How does an antibody grip a surface where charged and oily side chains lie side by side? The target, an immunity protein 35 domain-containing protein from Streptosporangiales, poses this problem with strands and loops that mix acids, bases, aromatic rings and exposed backbone. All structures and binding outcomes here come from computation, not experiment.

Target: MTATPREQSRTYLLGKLARELELRGINVELHINPTSLRVIVSGSAAETVECVDAADGWFYCWSWGDIVESADDPSAAADRILRSFGTPMPPPRPSLD

Starting antibody Fv: VH: QVQLQESGPGLVKPSETLSLTCTVSGFSISDDYWHWVRQAPGKGLEWLGVINDSGRAGYNTPFTSRLTISVDTSKNQFSLKLSSVTAADTAVYYCARISASQSPHWGQGTLVTVSS VL: EIVLTQSPDFQSVTPKEKVTITCRASQSVISFLHWYQQKPDQSPKLLIKHTTNLESGIPSRFSGSGSGTDFTLTINSLEAEDAATYYCQQSHGKQLTFGQGTKLEIK

Numbering is sequential along each chain. Antibody residues are marked VH or VL; unmarked residues are the target's.

## Variant 1

What do VH Asp31 to Asn and VH Ile98 to Leu do together?

Result: Predicted binding is about the same, so the starting design stays. VH Asn31 trades a salt bridge with Arg38 for a hydrogen bond and loses a bond to Thr48, but now rests against His31, which may compensate. VH Leu98 makes no lasting contact.

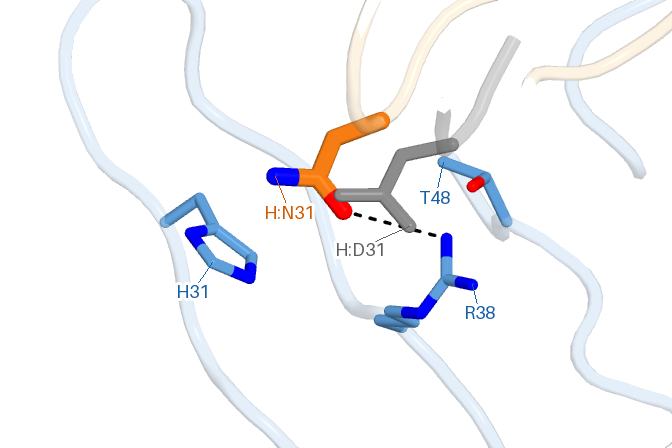
VH Asp31 to Asn, with the old side chain gray, the new one orange, and target His31, Arg38 and Thr48 blue. Only one of the repeated predictions is pictured each time, with dashes for its possible hydrogen bonds; only those that persist from model to model count as bonds in the text.

## Variant 2

How does VH Asn52 to His fare in CDR-H2?

Result: The swap is predicted to weaken binding. The original amide hydrogen-bonds to Glu47. A ring may fit poorly here, but the variant cannot be placed reliably on the target.

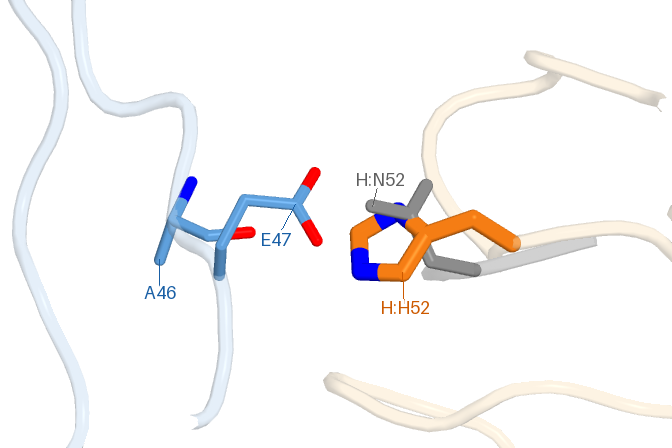
VH Asn52 to His beside target Ala46 and Glu47.

## Variant 3

What happens when VH Tyr59 to Phe removes a hydroxyl?

Result: Expected affinity hardly changes, and the swap is dropped. The tyrosine only grazes Pro92, Arg93 and Pro94, and the phenylalanine just brushes Leu96, suggesting that the hydroxyl contributes little.

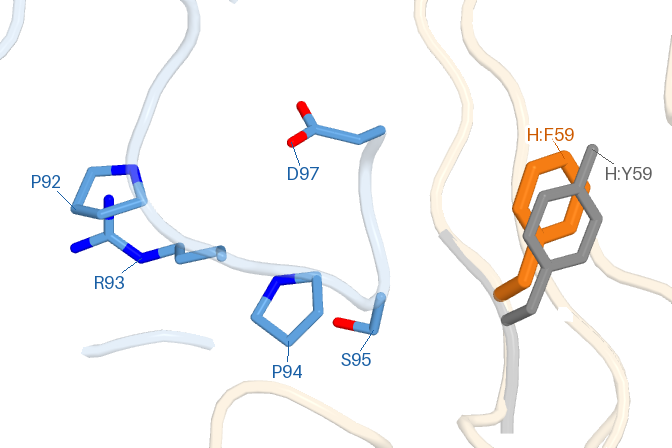
VH Tyr59 to Phe near target Pro92, Arg93 and Pro94.

## Variant 4

What about VH Asn52 to Gln with VL Phe32 to His?

Result: The pair is inferior by the score. Originally, VH Asn52 bonds to Glu47, while VL Phe32 covers Val52, Ala54, Phe59, Cys61 and Ile67. Polar histidine may suit that oily patch less well, but the new geometry is uncertain and either swap could be responsible.

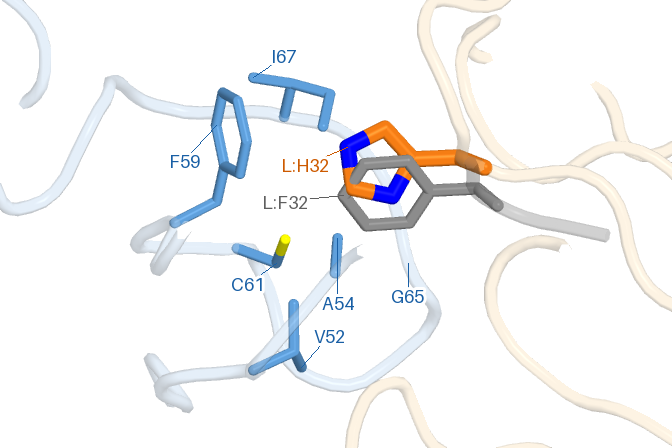
VL Phe32 to His among target Val52, Ala54, Phe59, Cys61 and Ile67.

## Variant 5

How does CDR-H2 take VH Val50 to Leu and VH Arg56 to Lys?

Result: Together they are predicted to destabilize the complex. VH Arg56 forms a salt bridge with Glu47, whereas VH Val50 has no consistent partner. Lysine keeps the charge with less reach, though without a dependable structure the cause remains open.

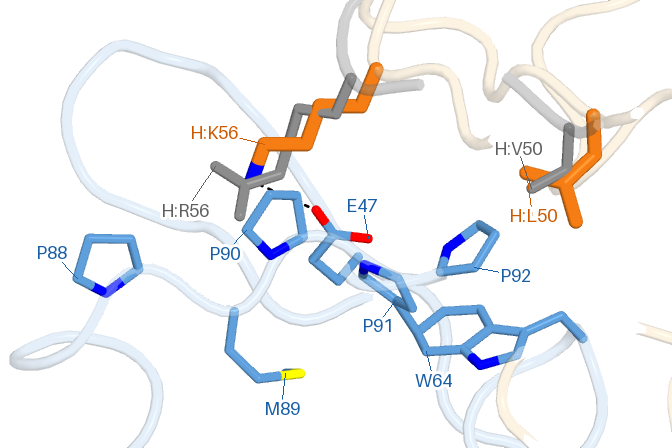
VH Arg56 to Lys and VH Val50 to Leu near target Glu47, Trp64 and Met89.

## Variant 6

What follows from VH Ser99 to Arg and VH Ala100 to His in CDR-H3?

Result: The pair is predicted to strengthen binding and becomes the best design so far. Where serine scarcely reached the target, VH Arg99 forms a salt bridge with Glu50 and a hydrogen bond with Ser63. VH His100 keeps alanine's backbone bond to Ser63 and lies against Val52, Cys61, Ser63 and Gly65 instead of Glu50. Charge pairing and fuller packing may both contribute.

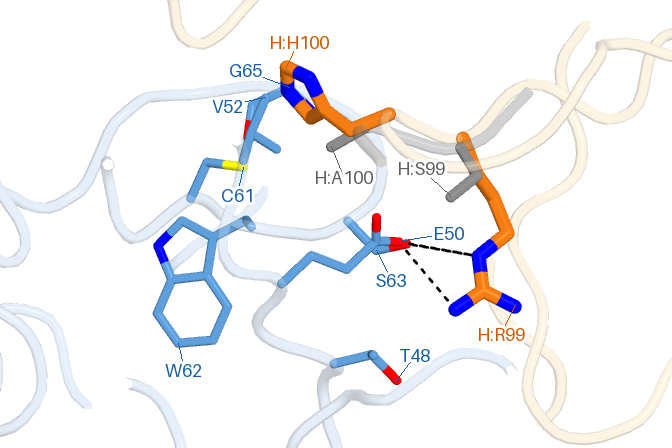
VH Ser99 to Arg and VH Ala100 to His with target Glu50, Val52, Cys61, Ser63 and Gly65.

## Variant 7

What is the effect of VL Ile30 to Thr in CDR-L1?

Result: This swap is expected to reduce affinity. Isoleucine leans on Asp56 and Phe59, while the smaller, more polar threonine only skims Asp56 and Ile67. New hydrogen bonds from VL Ser31 and VL Asn53 apparently cannot make up for lost packing.

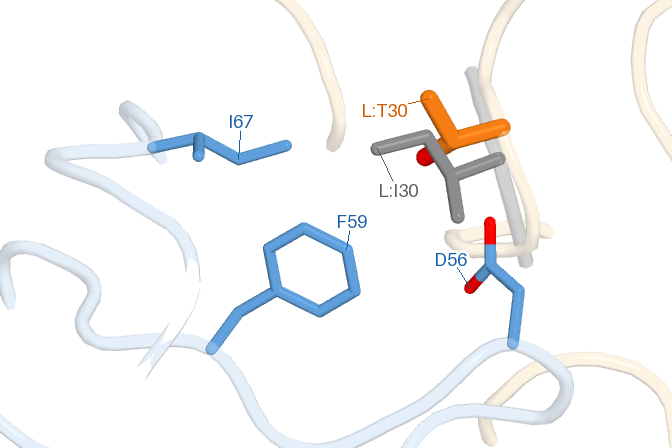
VL Ile30 to Thr beside target Asp56, Phe59 and Ile67.

## Variant 8

How do VH Tyr59 to Glu and VH Arg99 to Thr compare?

Result: By the score, this variant is inferior to variant 6. VH Thr99 gives up the Glu50 salt bridge and Ser63 hydrogen bond, and VH Glu59 loses most of tyrosine's contact with Pro92. The missing charge pair is a plausible cause, though it is not isolated.

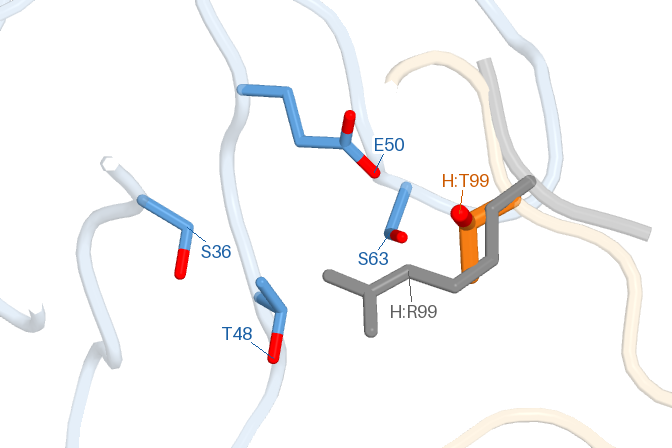
VH Arg99 to Thr with target Glu50 and Ser63.

## Variant 9

What does VH Gly58 to Arg do in CDR-H2?

Result: It is predicted to stabilize the complex and is carried forward. Glycine only brushes Met89, Pro90 and Pro91, whereas arginine lies against Trp64. A long cationic side chain suits an aromatic ring, which may explain the gain despite some lost packing on Met89 nearby.

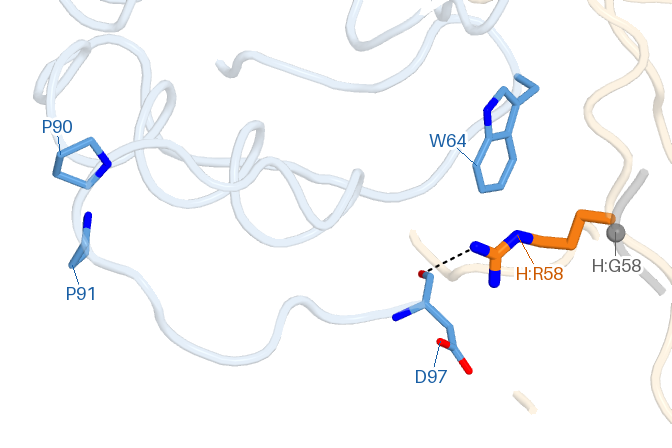
VH Gly58 to Arg near target Trp64, Pro90 and Pro91.

## Variant 10

What if VH Asn52 to Asp accompanies VL His92 to Lys?

Result: The combination is expected to reduce affinity sharply. VH Asp52 loses the hydrogen bond that asparagine makes to the Ala46 backbone in the best design so far. Aspartate lacks the amide's donor group and may also be repelled by Glu47. In CDR-L3, VL Lys92 still touches Ile67 but loses the backbone bond to it, so both swaps may cost something.

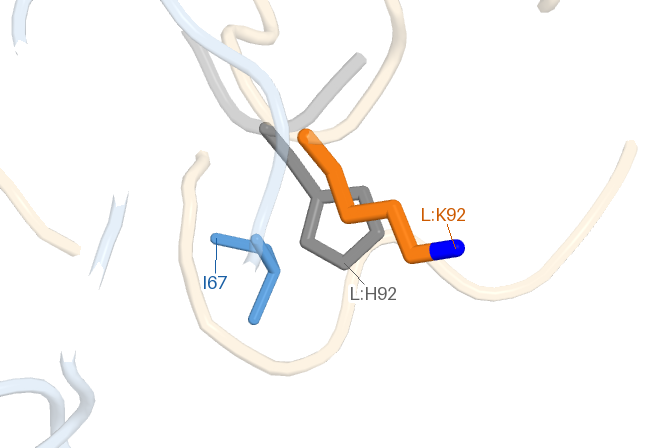
VL His92 to Lys beside target Ile67.

## Variant 11

Where do VH Ser54 to Val and VH Ile98 to Met lead?

Result: They are expected to enhance affinity, and both are kept. Serine touches Ala45 and bonds to the Ala46 backbone; VH Val54 instead nestles against Ser44 and Ala46. VH Met98 exchanges a glancing contact with Ser63 for one with Trp64, while neighbouring VH Arg99 gains contact with Pro34 and a bond to Ser63. The benefit could reflect valine's packing, a shift in CDR-H3, or both.

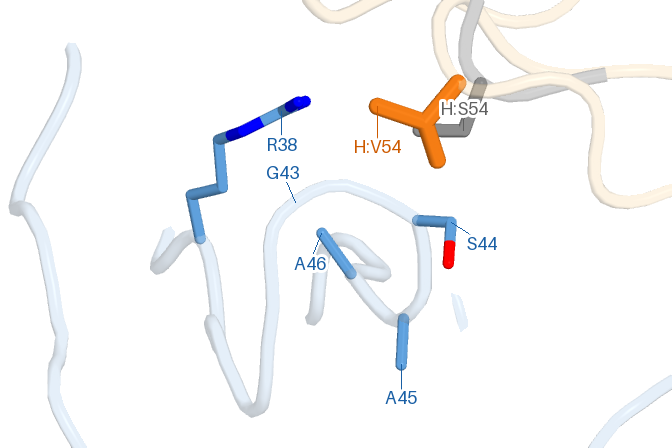
VH Ser54 to Val with target Ser44, Ala45 and Ala46.

## Variant 12

What comes of VH Asp31 to Asn with VH Val54 to Ser?

Result: These swaps are predicted to weaken binding. VH Asn31 hydrogen-bonds to Arg38 but gives up the salt bridge and the bonds to His31 and Thr48. VH Ser54 replaces valine's contacts with bonds to Arg38 and Ala46 and a touch on Ala45. Since variant 1 tolerates the asparagine, losing valine may matter more, although the backgrounds differ.

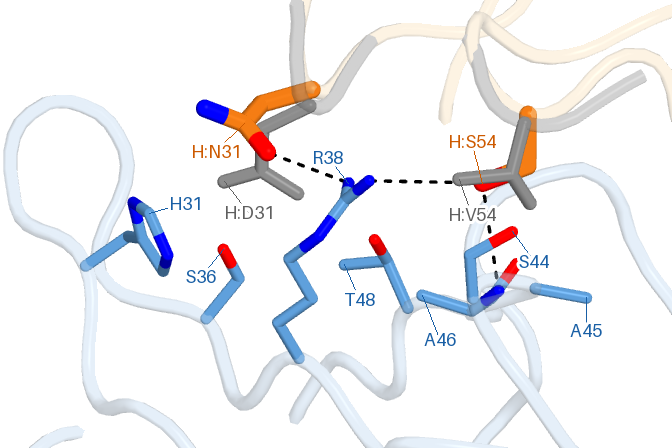
VH Val54 to Ser and VH Asp31 to Asn near target His31, Arg38, Ser44 and Ala46.

## Variant 13

How do the adjacent swaps VH Ala57 to Ile and VH Arg58 to Val perform?

Result: The variant is inferior by the score. Neither residue at VH position 57 holds a target contact, and VH Val58 still meets Trp64. The contacts explain little, though arginine's charge may offer that ring something valine cannot.

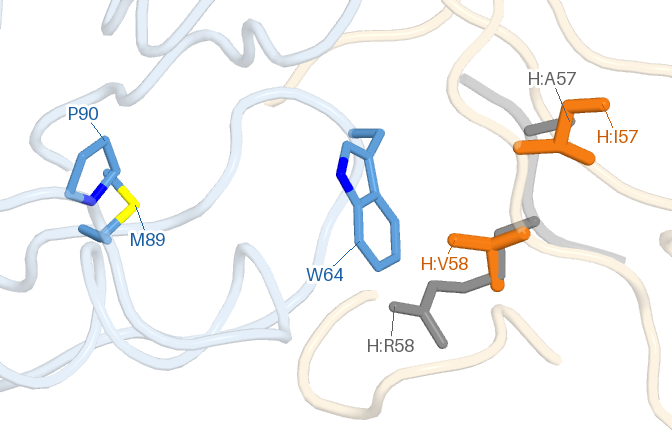
VH Arg58 to Val and VH Ala57 to Ile near target Trp64, Met89 and Pro90.

## Variant 14

What changes with VH Asp31 to Trp and VL Ser91 to Arg?

Result: The pair is predicted to destabilize the complex. In CDR-H1, tryptophan rests on His31 and Arg38 without aspartate's salt bridge or hydrogen bonds, suggesting that bulk is a poor substitute for polar pairing. VL Arg91, like serine, only grazes Gly65 and Asp66.

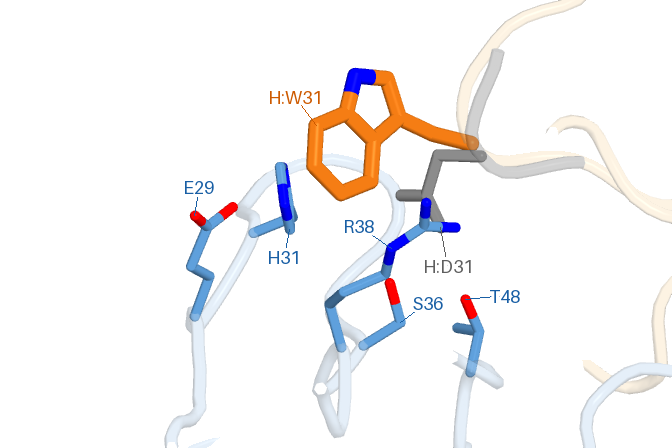
VH Asp31 to Trp with target His31, Arg38 and Thr48.

## Variant 15

What happens with VH Arg56 to Trp and VH Arg99 to Thr?

Result: They are predicted to weaken binding greatly. VH Trp56 still touches Glu47 and Met89, and VH Thr99 touches Ser63, but the salt bridges to Glu47 and Glu50 are gone. Leaving both acids without these positive partners probably accounts for much of the drop.

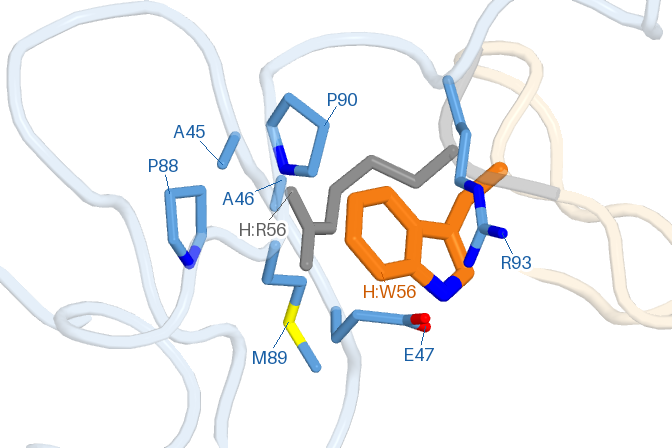
VH Arg56 to Trp beside target Ala45, Glu47 and Met89.

## Which design ranks highest?

Variant 11 is far superior to the start by the score, and its interface is modelled with confidence. It carries VH Ser54 to Val, VH Gly58 to Arg, VH Ile98 to Met, VH Ser99 to Arg and VH Ala100 to His.

Final design: VH: QVQLQESGPGLVKPSETLSLTCTVSGFSISDDYWHWVRQAPGKGLEWLGVINDVGRARYNTPFTSRLTISVDTSKNQFSLKLSSVTAADTAVYYCARMRHSQSPHWGQGTLVTVSS VL: EIVLTQSPDFQSVTPKEKVTITCRASQSVISFLHWYQQKPDQSPKLLIKHTTNLESGIPSRFSGSGSGTDFTLTINSLEAEDAATYYCQQSHGKQLTFGQGTKLEIK

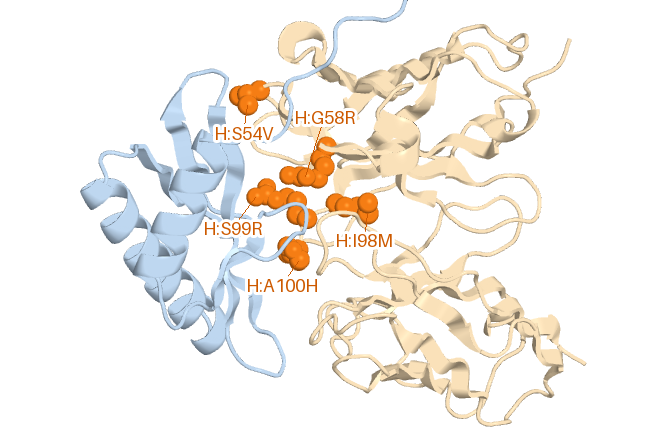
The final complex, with the target pale blue, the antibody pale orange and side chains that differ from the start as orange spheres.

## What does this target want from a binder?

The predictions favor arginines at VH 56 and VH 99 facing Glu47 and Glu50, and another at VH 58 against Trp64. Around them, they favor a small polar partner for Arg38 at VH 31, asparagine's compact amide at VH 52, and packing from VH Val54 and VH His100. The oily patch around Phe59 appears best served by hydrophobic VL Ile30 and aromatic VL Phe32.

Single swaps support VH Asn52, VH Arg58 and VL Ile30; the other preferences are inferred from paired swaps. The predictions argue against removing the arginines, enlarging or charging VH 52, putting bulk at VH 31, or making the hydrophobic VL contacts more polar.